User: The target is PTS sugar transporter subunit IIA from an unclassified Bifidobacterium.

Target sequence: MRLIVEWEPTNAAMIIDKFSLFAWFKEFAWRHGLISERSTVTAMLKNRECAGDTSLSETLANPHIQSSTVIEPALVFLKLPVPCSGWGTTPISRVLFTLLPEDVTTAQVAPLENFYRQIAEEDVMRKLCSDELREVESVFEALDVGNIQTINN

Starting minibinder: SRKERLRRLYEYAKRIPEEQQALFWWSLFGFAFVNTGTPTGRRLQEALSVALEMSIEGTREEARAAWREVKSVSDEVLAE

Predicted structure:
Amino acid sequence: MRLIVEWEPTNAAMIIDKFSLFAWFKEFAWRHGLISERSTVTAMLKNRECAGDTSLSETLANPHIQSSTVIEPALVFLKLPVPCSGWGTTPISRVLFTLLPEDVTTAQVAPLENFYRQIAEEDVMRKLCSDELREVESVFEALDVGNIQTINN
Amino acid sequence: SRKERLRRLYEYAKRIPEEQQALFWWSLFGFAFVNTGTPTGRRLQEALSVALEMSIEGTREEARAAWREVKSVSDEVLAE
């Protein structure tokens, strides 16, 4: 499983809405070897959001897809430098991308199950929505889901 | 709210034509909206755990039974 924390990337100044966010993320996922091709990723993310928003809190969205283009299960936590519109009345400042291969095993899903169980706790969600990188990292470290790759810009 | 987000996820899952995929999405992401501070919330968490396993490893009949149970407990939570 891949676990990446991208903190206030300098190349994200153009992210102002869902479309620009998903376009940015498609390139991010390609560069980090999370997907085997880019051509359908933006459309899949848009189609999921069109069926119902994926917000987890007032400031955190959780766009997610399951596709054969996804190489392995991945969590990508993005802290935006500037809040992004398109999730109702409140701009979001944090995005949790969840990527799943088309076929998964119980073993591959177990770390994700544990993660989603934990964020139901108010204290855990508060840390995940913190402005402190260390608090956000502590949520993922407590889950023991593998090595965290942190990109602090 | 947590209850409203659970309801939105449930409405999305109902649009997924493949029953096991719908159960997978409902059960996996539904954990984020469980209130374990209540007896019904703890029952929902248990039902989601079974449902997630059946969505991956279960037969079609096992997945349908898990779906009925998750739906029943979810309706109870949403009615509170």
């Amino acid at each position: 499983m891949r676990l990446i924390v991208e903190w206030e990337p300098t190349n994200a100044a153009m992210i102002i809405d869902k479309f620009s966010l998903f376009a940015w993320f498609k390139e991010f996922a390609w560069r980090h070897g999370l997907i085997s091709e880019r051509s359908t990723v933006t459309a899949m993310l848009k189609n999921r959001e069109c069926a119902g928003d994926t917000s987890l809190s007032e400031t955190l969205a959780n766009p997610h897809i399951q596709s054969s283009t996804v190489i392995e299960p991945a969590l990508v936590f993005l802290k935006l430098p500037v809040p992004c519109s398109g999730w109702g009345t409140t701009p979001i400042s944090r995005v949790l991308f969840t990527l799943l291969p088309e076929d998964v095993t119980t073993a591959q899903v177990a770390p994700l199950e544990n993660f989603y169980r934990q964020i139901a706790e108010e204290d855990v969600m508060r840390k995940l929505c913190s402005d402190e990188l260390r608090e956000v990292e502590s949520v993922f470290e407590a889950l023991d889901v593998g090595n965290i790759q942190t990109i602090n810009n | 709210s947590r209850k409203e987000r659970l309801r939105r996820l449930y409405e999305y899952a109902k649009r997924i034509p493949e029953e096991q995929q719908a159960l997978f999405w409902w059960s996996l992401f539904g954990f984020a909206f469980v209130n374990t501070g209540t007896p019904t919330g703890r029952r929902l968490q248990e039902a989601l755990s079974v449902a997630l396993e059946m969505s991956i490893e279960g037969t079609r009949e096992e997945a349908r039974a898990a779906w009925r149970e998750v739906k029943s407990v979810s309706d109870e939570v949403l009615a509170e």

Reply: Every structure here, and every gain, loss or tie, is a computational estimate rather than a measurement.

User: The first variant has tyrosine in place of binder Arg8, which salt-bridges target Asp53, and phenylalanine in place of Leu28, which lies against target Leu112, Glu113 and Tyr116. What is the predicted effect on binding?

Reply: Decline, and a large one. No reliable pose emerges. Lost charge pairing or crowding by phenylalanine could be responsible.

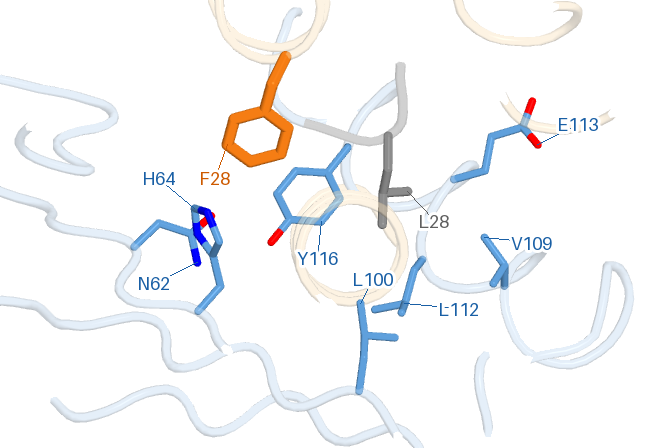
Phenylalanine 28 overlaid on the parent's pose near target Leu112, Glu113 and Tyr116, with old side chains gray, new orange and target residues blue. In every panel, a dashed line is a polar contact in that particular model; the text counts only contacts that most of the models share.

User: Take glutamate in place of Trp25, which contacts target His64, Ile65 and Gln66, and aspartate in place of Ser49, which grazes target Glu113 and Arg117. Is binding worse?

Reply: Yes, it is predicted to be far worse. The model cannot place this binder confidently, and the two substitutions cannot be judged separately here.

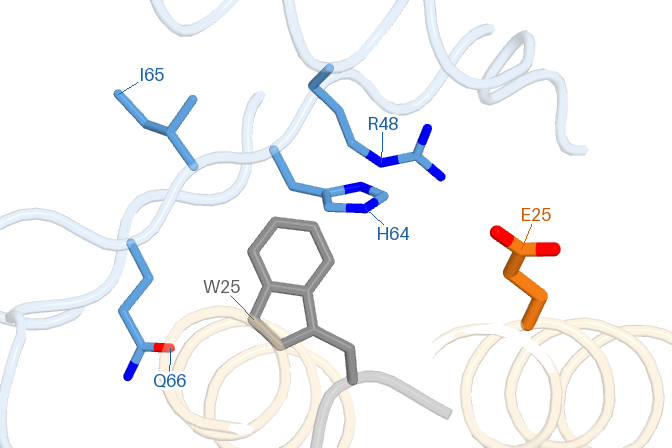
Glutamate 25 overlaid on the parent's pose near target Arg48, His64 and Gln66.

User: Binder Arg2 hydrogen-bonds to the backbone of target Ala120. True or false: glutamine in its place binds less tightly.

Reply: True, much less tightly in the prediction. Gln2 makes no lasting contact, the pose shifts, and the binder loses packing against target Leu56 and Ser57. Whether the missing hydrogen bond causes this is unclear.

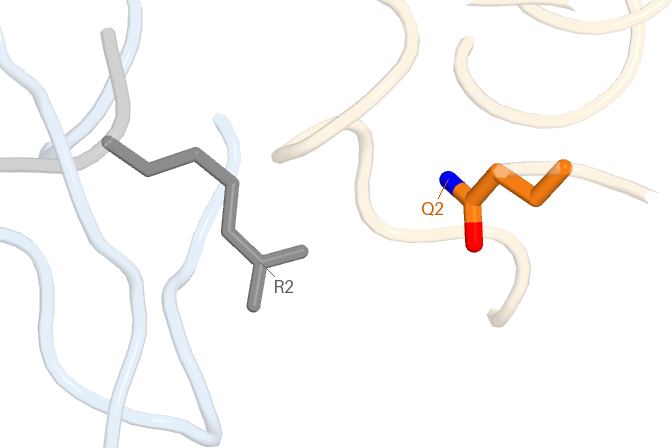
Glutamine 2, with the old binder overlaid on the new pose.

User: Does glycine in place of binder Ala51, which has no stable target contact, give a firmer hold?

Reply: Yes, the predicted hold is firmer, and this becomes the parent sequence. Gly51 makes no stable contact either. Binder Ala32 gains a backbone hydrogen bond with target Tyr116, while binder Gln45 loses its bond to target Arg117. Perhaps the helices settle differently.

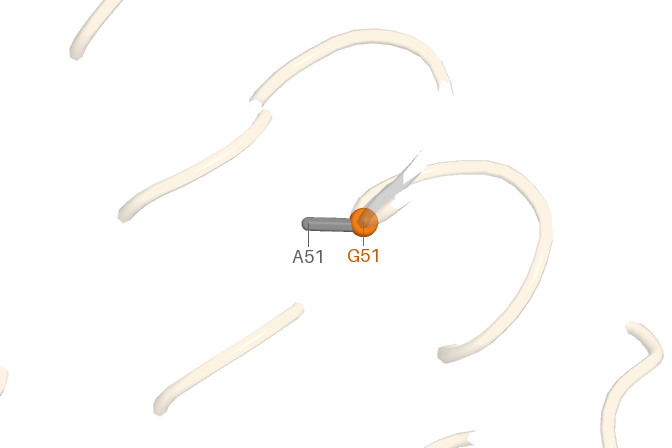
Glycine 51, with no target residue close enough to draw.

User: Binder Arg5 rests on target Leu56 and Ser57, and Arg8 now only brushes target Asp53. Should I prioritize histidine in place of both?

Reply: There is no particular reason to: predicted binding is about level, so the parent stays. His5 packs along target Ser55 to Ser57 and hydrogen-bonds to the Ser55 backbone, plausibly standing in for arginine. His8 has no steady partner.

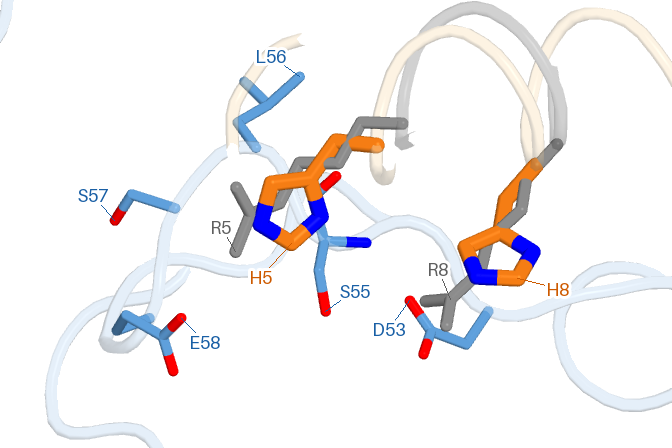
Histidines 5 and 8 near target Asp53 and Ser55 to Glu58.

User: Consider asparagine in place of Phe29, which contacts target His64, Thr98 and Tyr116, with glutamate in place of Gln45, which lies against target Arg117. Would that mature affinity?

Reply: No, predicted affinity erodes sharply, with no dependable pose. Losing the aromatic packing is a plausible cause, though Glu45 may contribute.

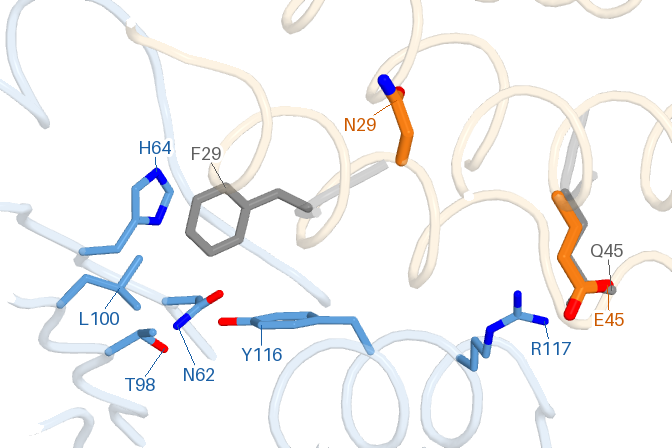
Asparagine 29 and glutamate 45 overlaid on the parent's pose near target His64, Tyr116 and Arg117.

User: Binder Ser49 now hydrogen-bonds to target Arg117. What verdict describes aspartate in its place, alone?

Reply: Decline, predicted to be steep. Asp49 sits close to target Glu113, and binder Ala32 loses its backbone bond. Repulsion between the acids probably outweighs any attraction to Arg117.

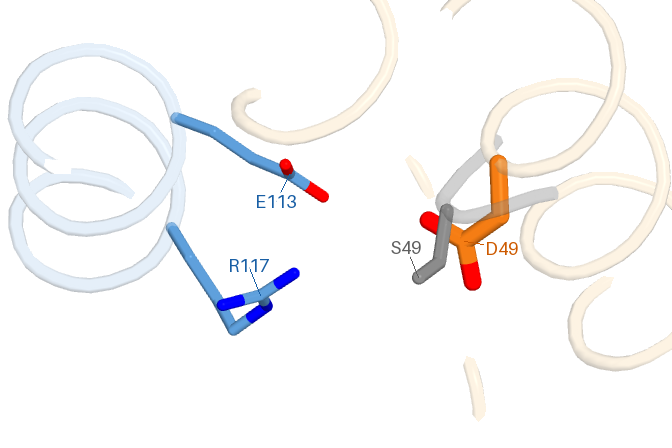
Aspartate 49 near target Glu113 and Arg117.

User: Is glutamate in place of Arg5, which rests on target Leu56 and Ser57, worse than the parent?

Reply: Yes, far worse by prediction, and no convincing complex forms. Target Asp53 and Glu58 flank this loop and may repel another acid.

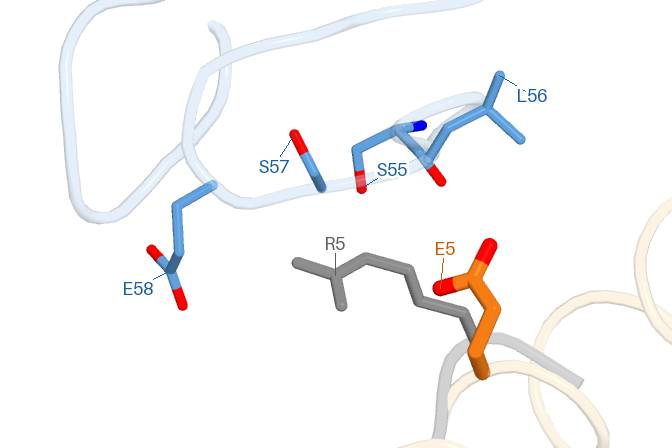
Glutamate 5 overlaid on the parent's pose near target Ser55 to Glu58.

User: Now take glutamate in place of Trp25, which contacts target His64 to Gln66, and histidine in place of Phe31, which lies against target Glu113, Tyr116 and Arg117. True or false: this binds less tightly.

Reply: False; it is predicted to bind more tightly and becomes the parent sequence. Glu25 salt-bridges target Arg48 and hydrogen-bonds to target His64. His31 keeps the ring's packing and adds a hydrogen bond to target Glu113, as does binder Ser49. Both substitutions seem to suit their polar surroundings, though neither earns separate credit. Asp49 looks the likelier culprit in the earlier Glu25 variant.

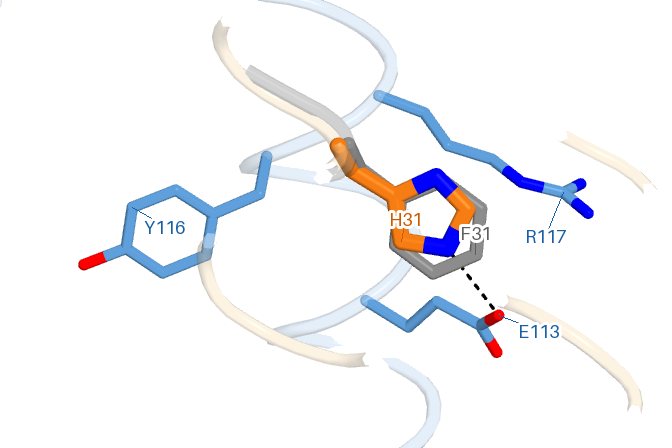
Histidine 31 near target Glu113, Tyr116 and Arg117.

User: In this parent, Arg5 packs along target Ser55 to Ser57 and bonds to the Ser57 backbone, while Arg8 salt-bridges target Asp53. Do lysine in place of Arg5 and phenylalanine in place of Arg8 hold more firmly?

Reply: No, the predicted hold is much weaker and the pose uncertain. Lysine keeps the charge but lacks arginine's flat, hydrogen-bonding tip, and phenylalanine cannot form a salt bridge. Either could matter.

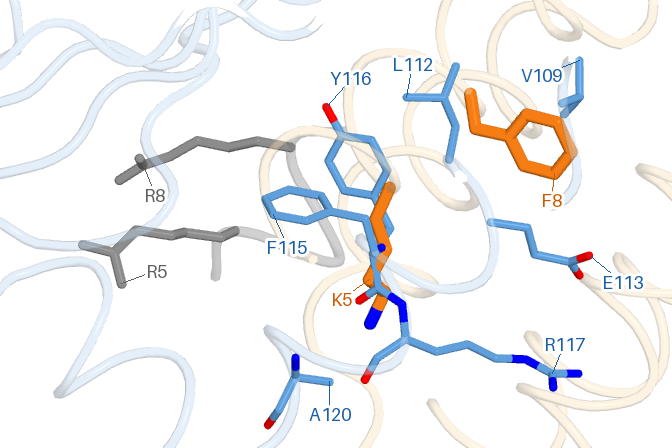
Lysine 5 and phenylalanine 8 overlaid on the parent's pose, with target Glu113, Tyr116 and Arg117.

User: Should I prioritize glutamate in place of Leu28, which contacts target Leu112, Glu113 and Tyr116, with tyrosine in place of Phe33, which contacts target Leu56?

Reply: No, predicted binding falls a long way. Glu28 retains only Leu112, although Tyr33 keeps Leu56 and adds a hydrogen bond to the target's Ser55 backbone. An acid probably fits poorly among hydrophobic groups and beside Glu113.

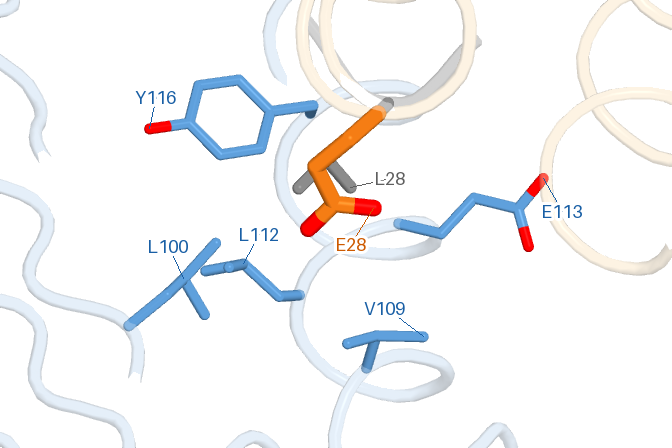
Glutamate 28 near target Leu112, Glu113 and Tyr116.

User: Binder Tyr12 lies against target Arg48 and Ala51, and Thr36 skims target Glu121. Would aspartate in place of Tyr12 and lysine in place of Thr36 mature affinity?

Reply: No, predicted affinity drops heavily, leaving no trustworthy pose. The charges look complementary, but may not make up for tyrosine's broad packing surface.

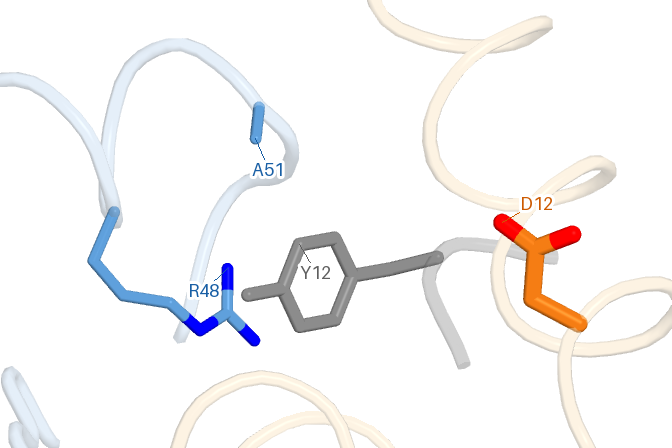
Aspartate 12 overlaid on the parent's pose near target Arg48 and Ala51.

User: What about glutamate in place of Arg5 in the current parent, where the arginine lines target Ser55 to Ser57?

Reply: Decline, again large in the prediction and without a reliable pose. This fits the idea that the loop's acidic surroundings disfavor glutamate.

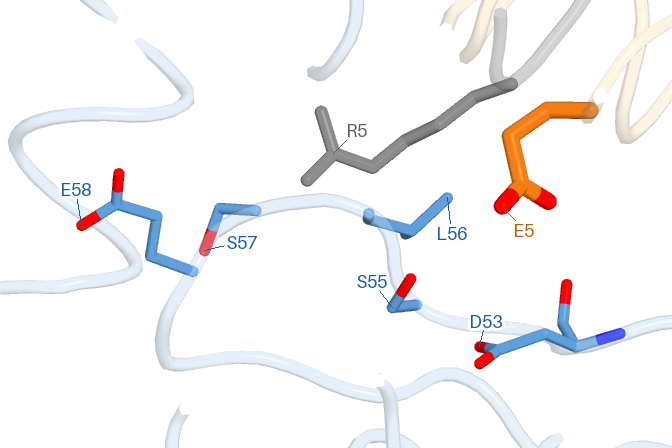
Glutamate 5 near target Asp53 and Ser55 to Glu58.

User: Binder Glu57 hydrogen-bonds to target Thr106. Is alanine in its place worse?

Reply: No, predicted binding is comparable, and the parent stays. Ala57 only grazes Thr106, so that hydrogen bond appears dispensable.

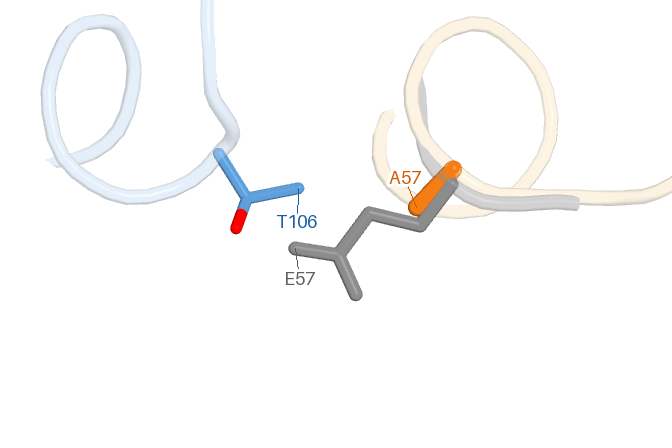
Alanine 57 near target Thr106.

User: Take threonine in place of Phe29, which contacts target His64, Thr98 and Tyr116, and leucine in place of Ile56, which covers target Val104 to Thr106 and Val109. True or false: binding weakens.

Reply: True, predicted binding weakens greatly, and the binder finds no clear position. Shrinking Phe29 is again suspect, though leucine's different branching could also matter.

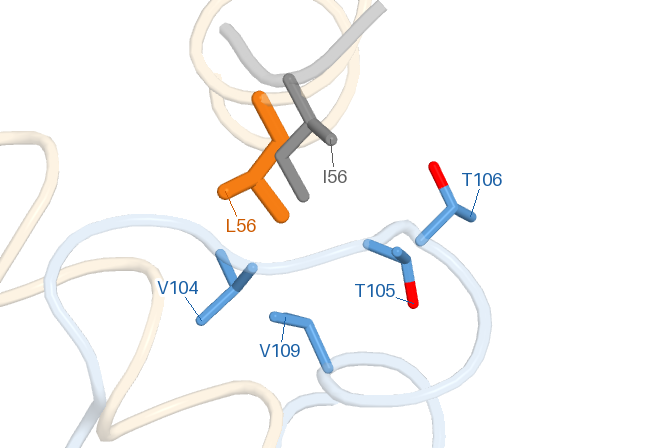
Leucine 56 overlaid on the parent's pose near target Val104, Thr105, Thr106 and Val109.

User: Binder Ala32 contacts target Ile119 and shares a backbone hydrogen bond with target Tyr116; Val34 brushes target Ala120. Do tryptophan in place of Ala32 and leucine in place of Val34 give a firmer hold?

Reply: No, a far looser one is predicted. Trp32 reaches target Leu56, Ile119 and Met125 but loses the backbone bond, while Leu34 still only brushes Ala120. The bulky ring may prevent the helices from approaching closely.

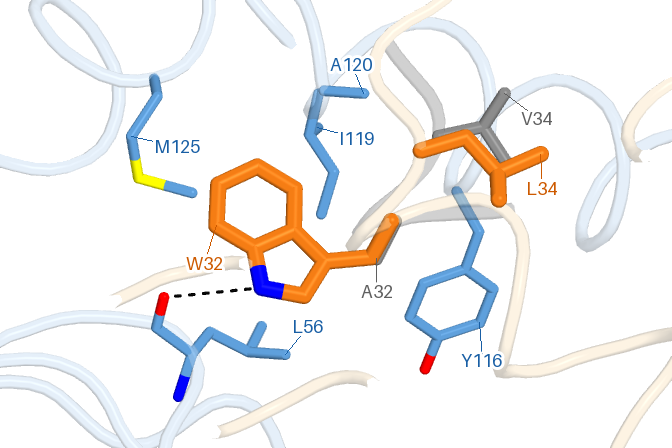
Tryptophan 32 and leucine 34 near target Leu56, Tyr116, Ile119, Ala120 and Met125.

User: Should I prioritize glutamate in place of Arg5, along target Ser55 to Ser57, with leucine in place of Phe24, which contacts target Gln66, Leu100, Val104 and Val109?

Reply: No, predicted binding falls sharply. The pose shifts, neither new residue keeps a stable contact, and binder Arg8 loses its salt bridge. Glu5 is damaging alone, so this says little about Leu24.

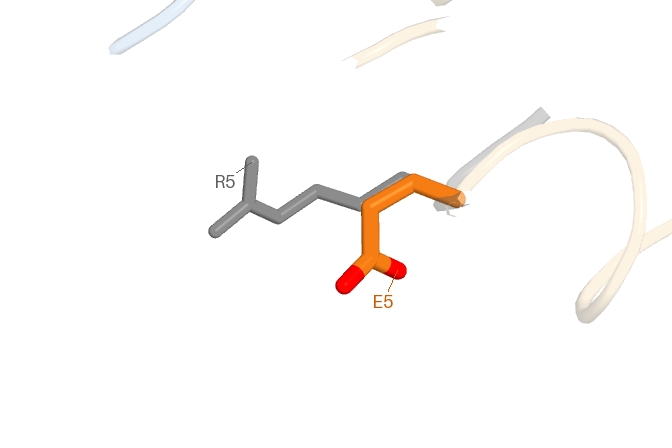
Glutamate 5, with the old binder overlaid on the new pose.

User: Would serine in place of Arg5, on that same target loop, and histidine in place of Phe29, against target His64, Thr98 and Tyr116, mature affinity?

Reply: No, predicted affinity erodes badly, with no credible pose. Serine may be too short to line the loop, and histidine too polar to replace phenylalanine here.

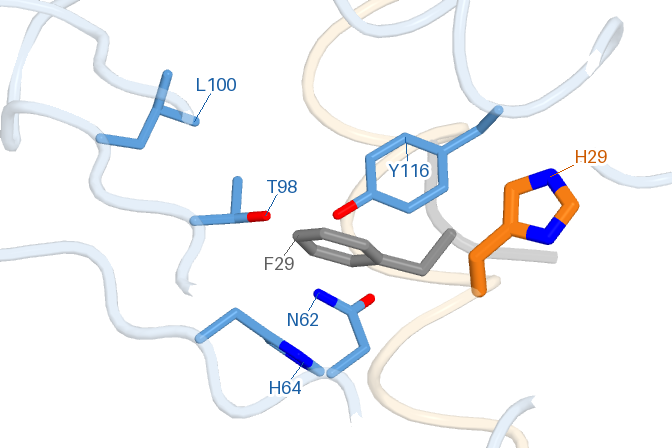
Histidine 29 overlaid on the parent's pose near target His64, Thr98 and Tyr116.

User: Consider glutamine in place of Arg2, which bonds to the backbone of target Ala120, and asparagine in place of Phe24, which contacts target Gln66, Leu100, Val104 and Val109. What is the effect?

Reply: None, roughly, in the prediction, so the parent stays. Gln2 just grazes target Leu56, and Asn24 target Gln66. The contacts do not explain this tolerance, especially since Gln2 alone is so costly in the starting design.

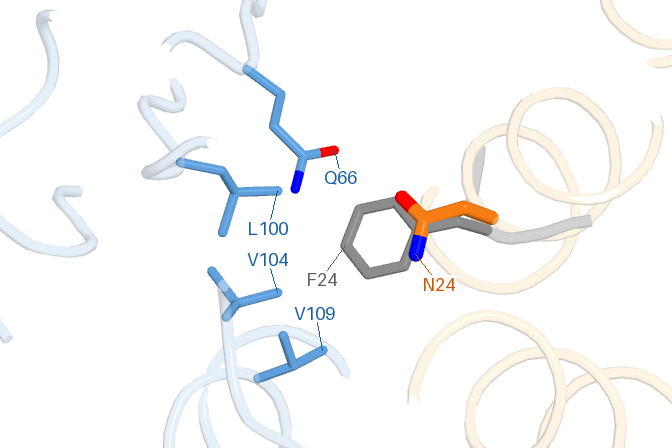
Asparagine 24 near target Gln66, Leu100, Val104 and Val109.

User: Which design is best overall?

Reply: The one carrying Glu25, His31 and Gly51. It is predicted to bind far better than the start, with a confidently modelled interface.

Final sequence: SRKERLRRLYEYAKRIPEEQQALFEWSLFGHAFVNTGTPTGRRLQEALSVGLEMSIEGTREEARAAWREVKSVSDEVLAE

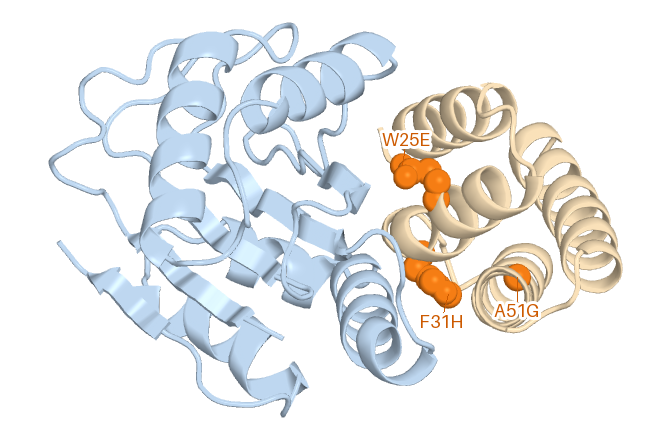
The final complex, with the target pale blue, the binder pale orange and side chains that differ from the start as orange spheres.

User: What does this target want from a binder?

Reply: The predictions favor a hydrophobic center on the binder's second helix: Leu28 and Phe29 against target Tyr116 and its neighbors, with a small Ala32 allowing close backbone approach. Binder Tyr12 and Ile56 add packing farther out. All of this rests on paired substitutions, so individual contributions are uncertain.

Around that center, they favor matched polar groups: Glu25 facing target Arg48 and His64, and His31 and Ser49 facing target Glu113. Binder position 5 suits arginine or histidine along target Ser55 to Ser57, and glycine at 51 seems to help indirectly. Binder Glu57 appears replaceable, as do Arg2, Arg8 and Phe24 in some contexts.

The predictions argue most clearly against acids at binder positions 5 and 49, and more tentatively against an acid at 28, polar residues at 29 and bulk at 32.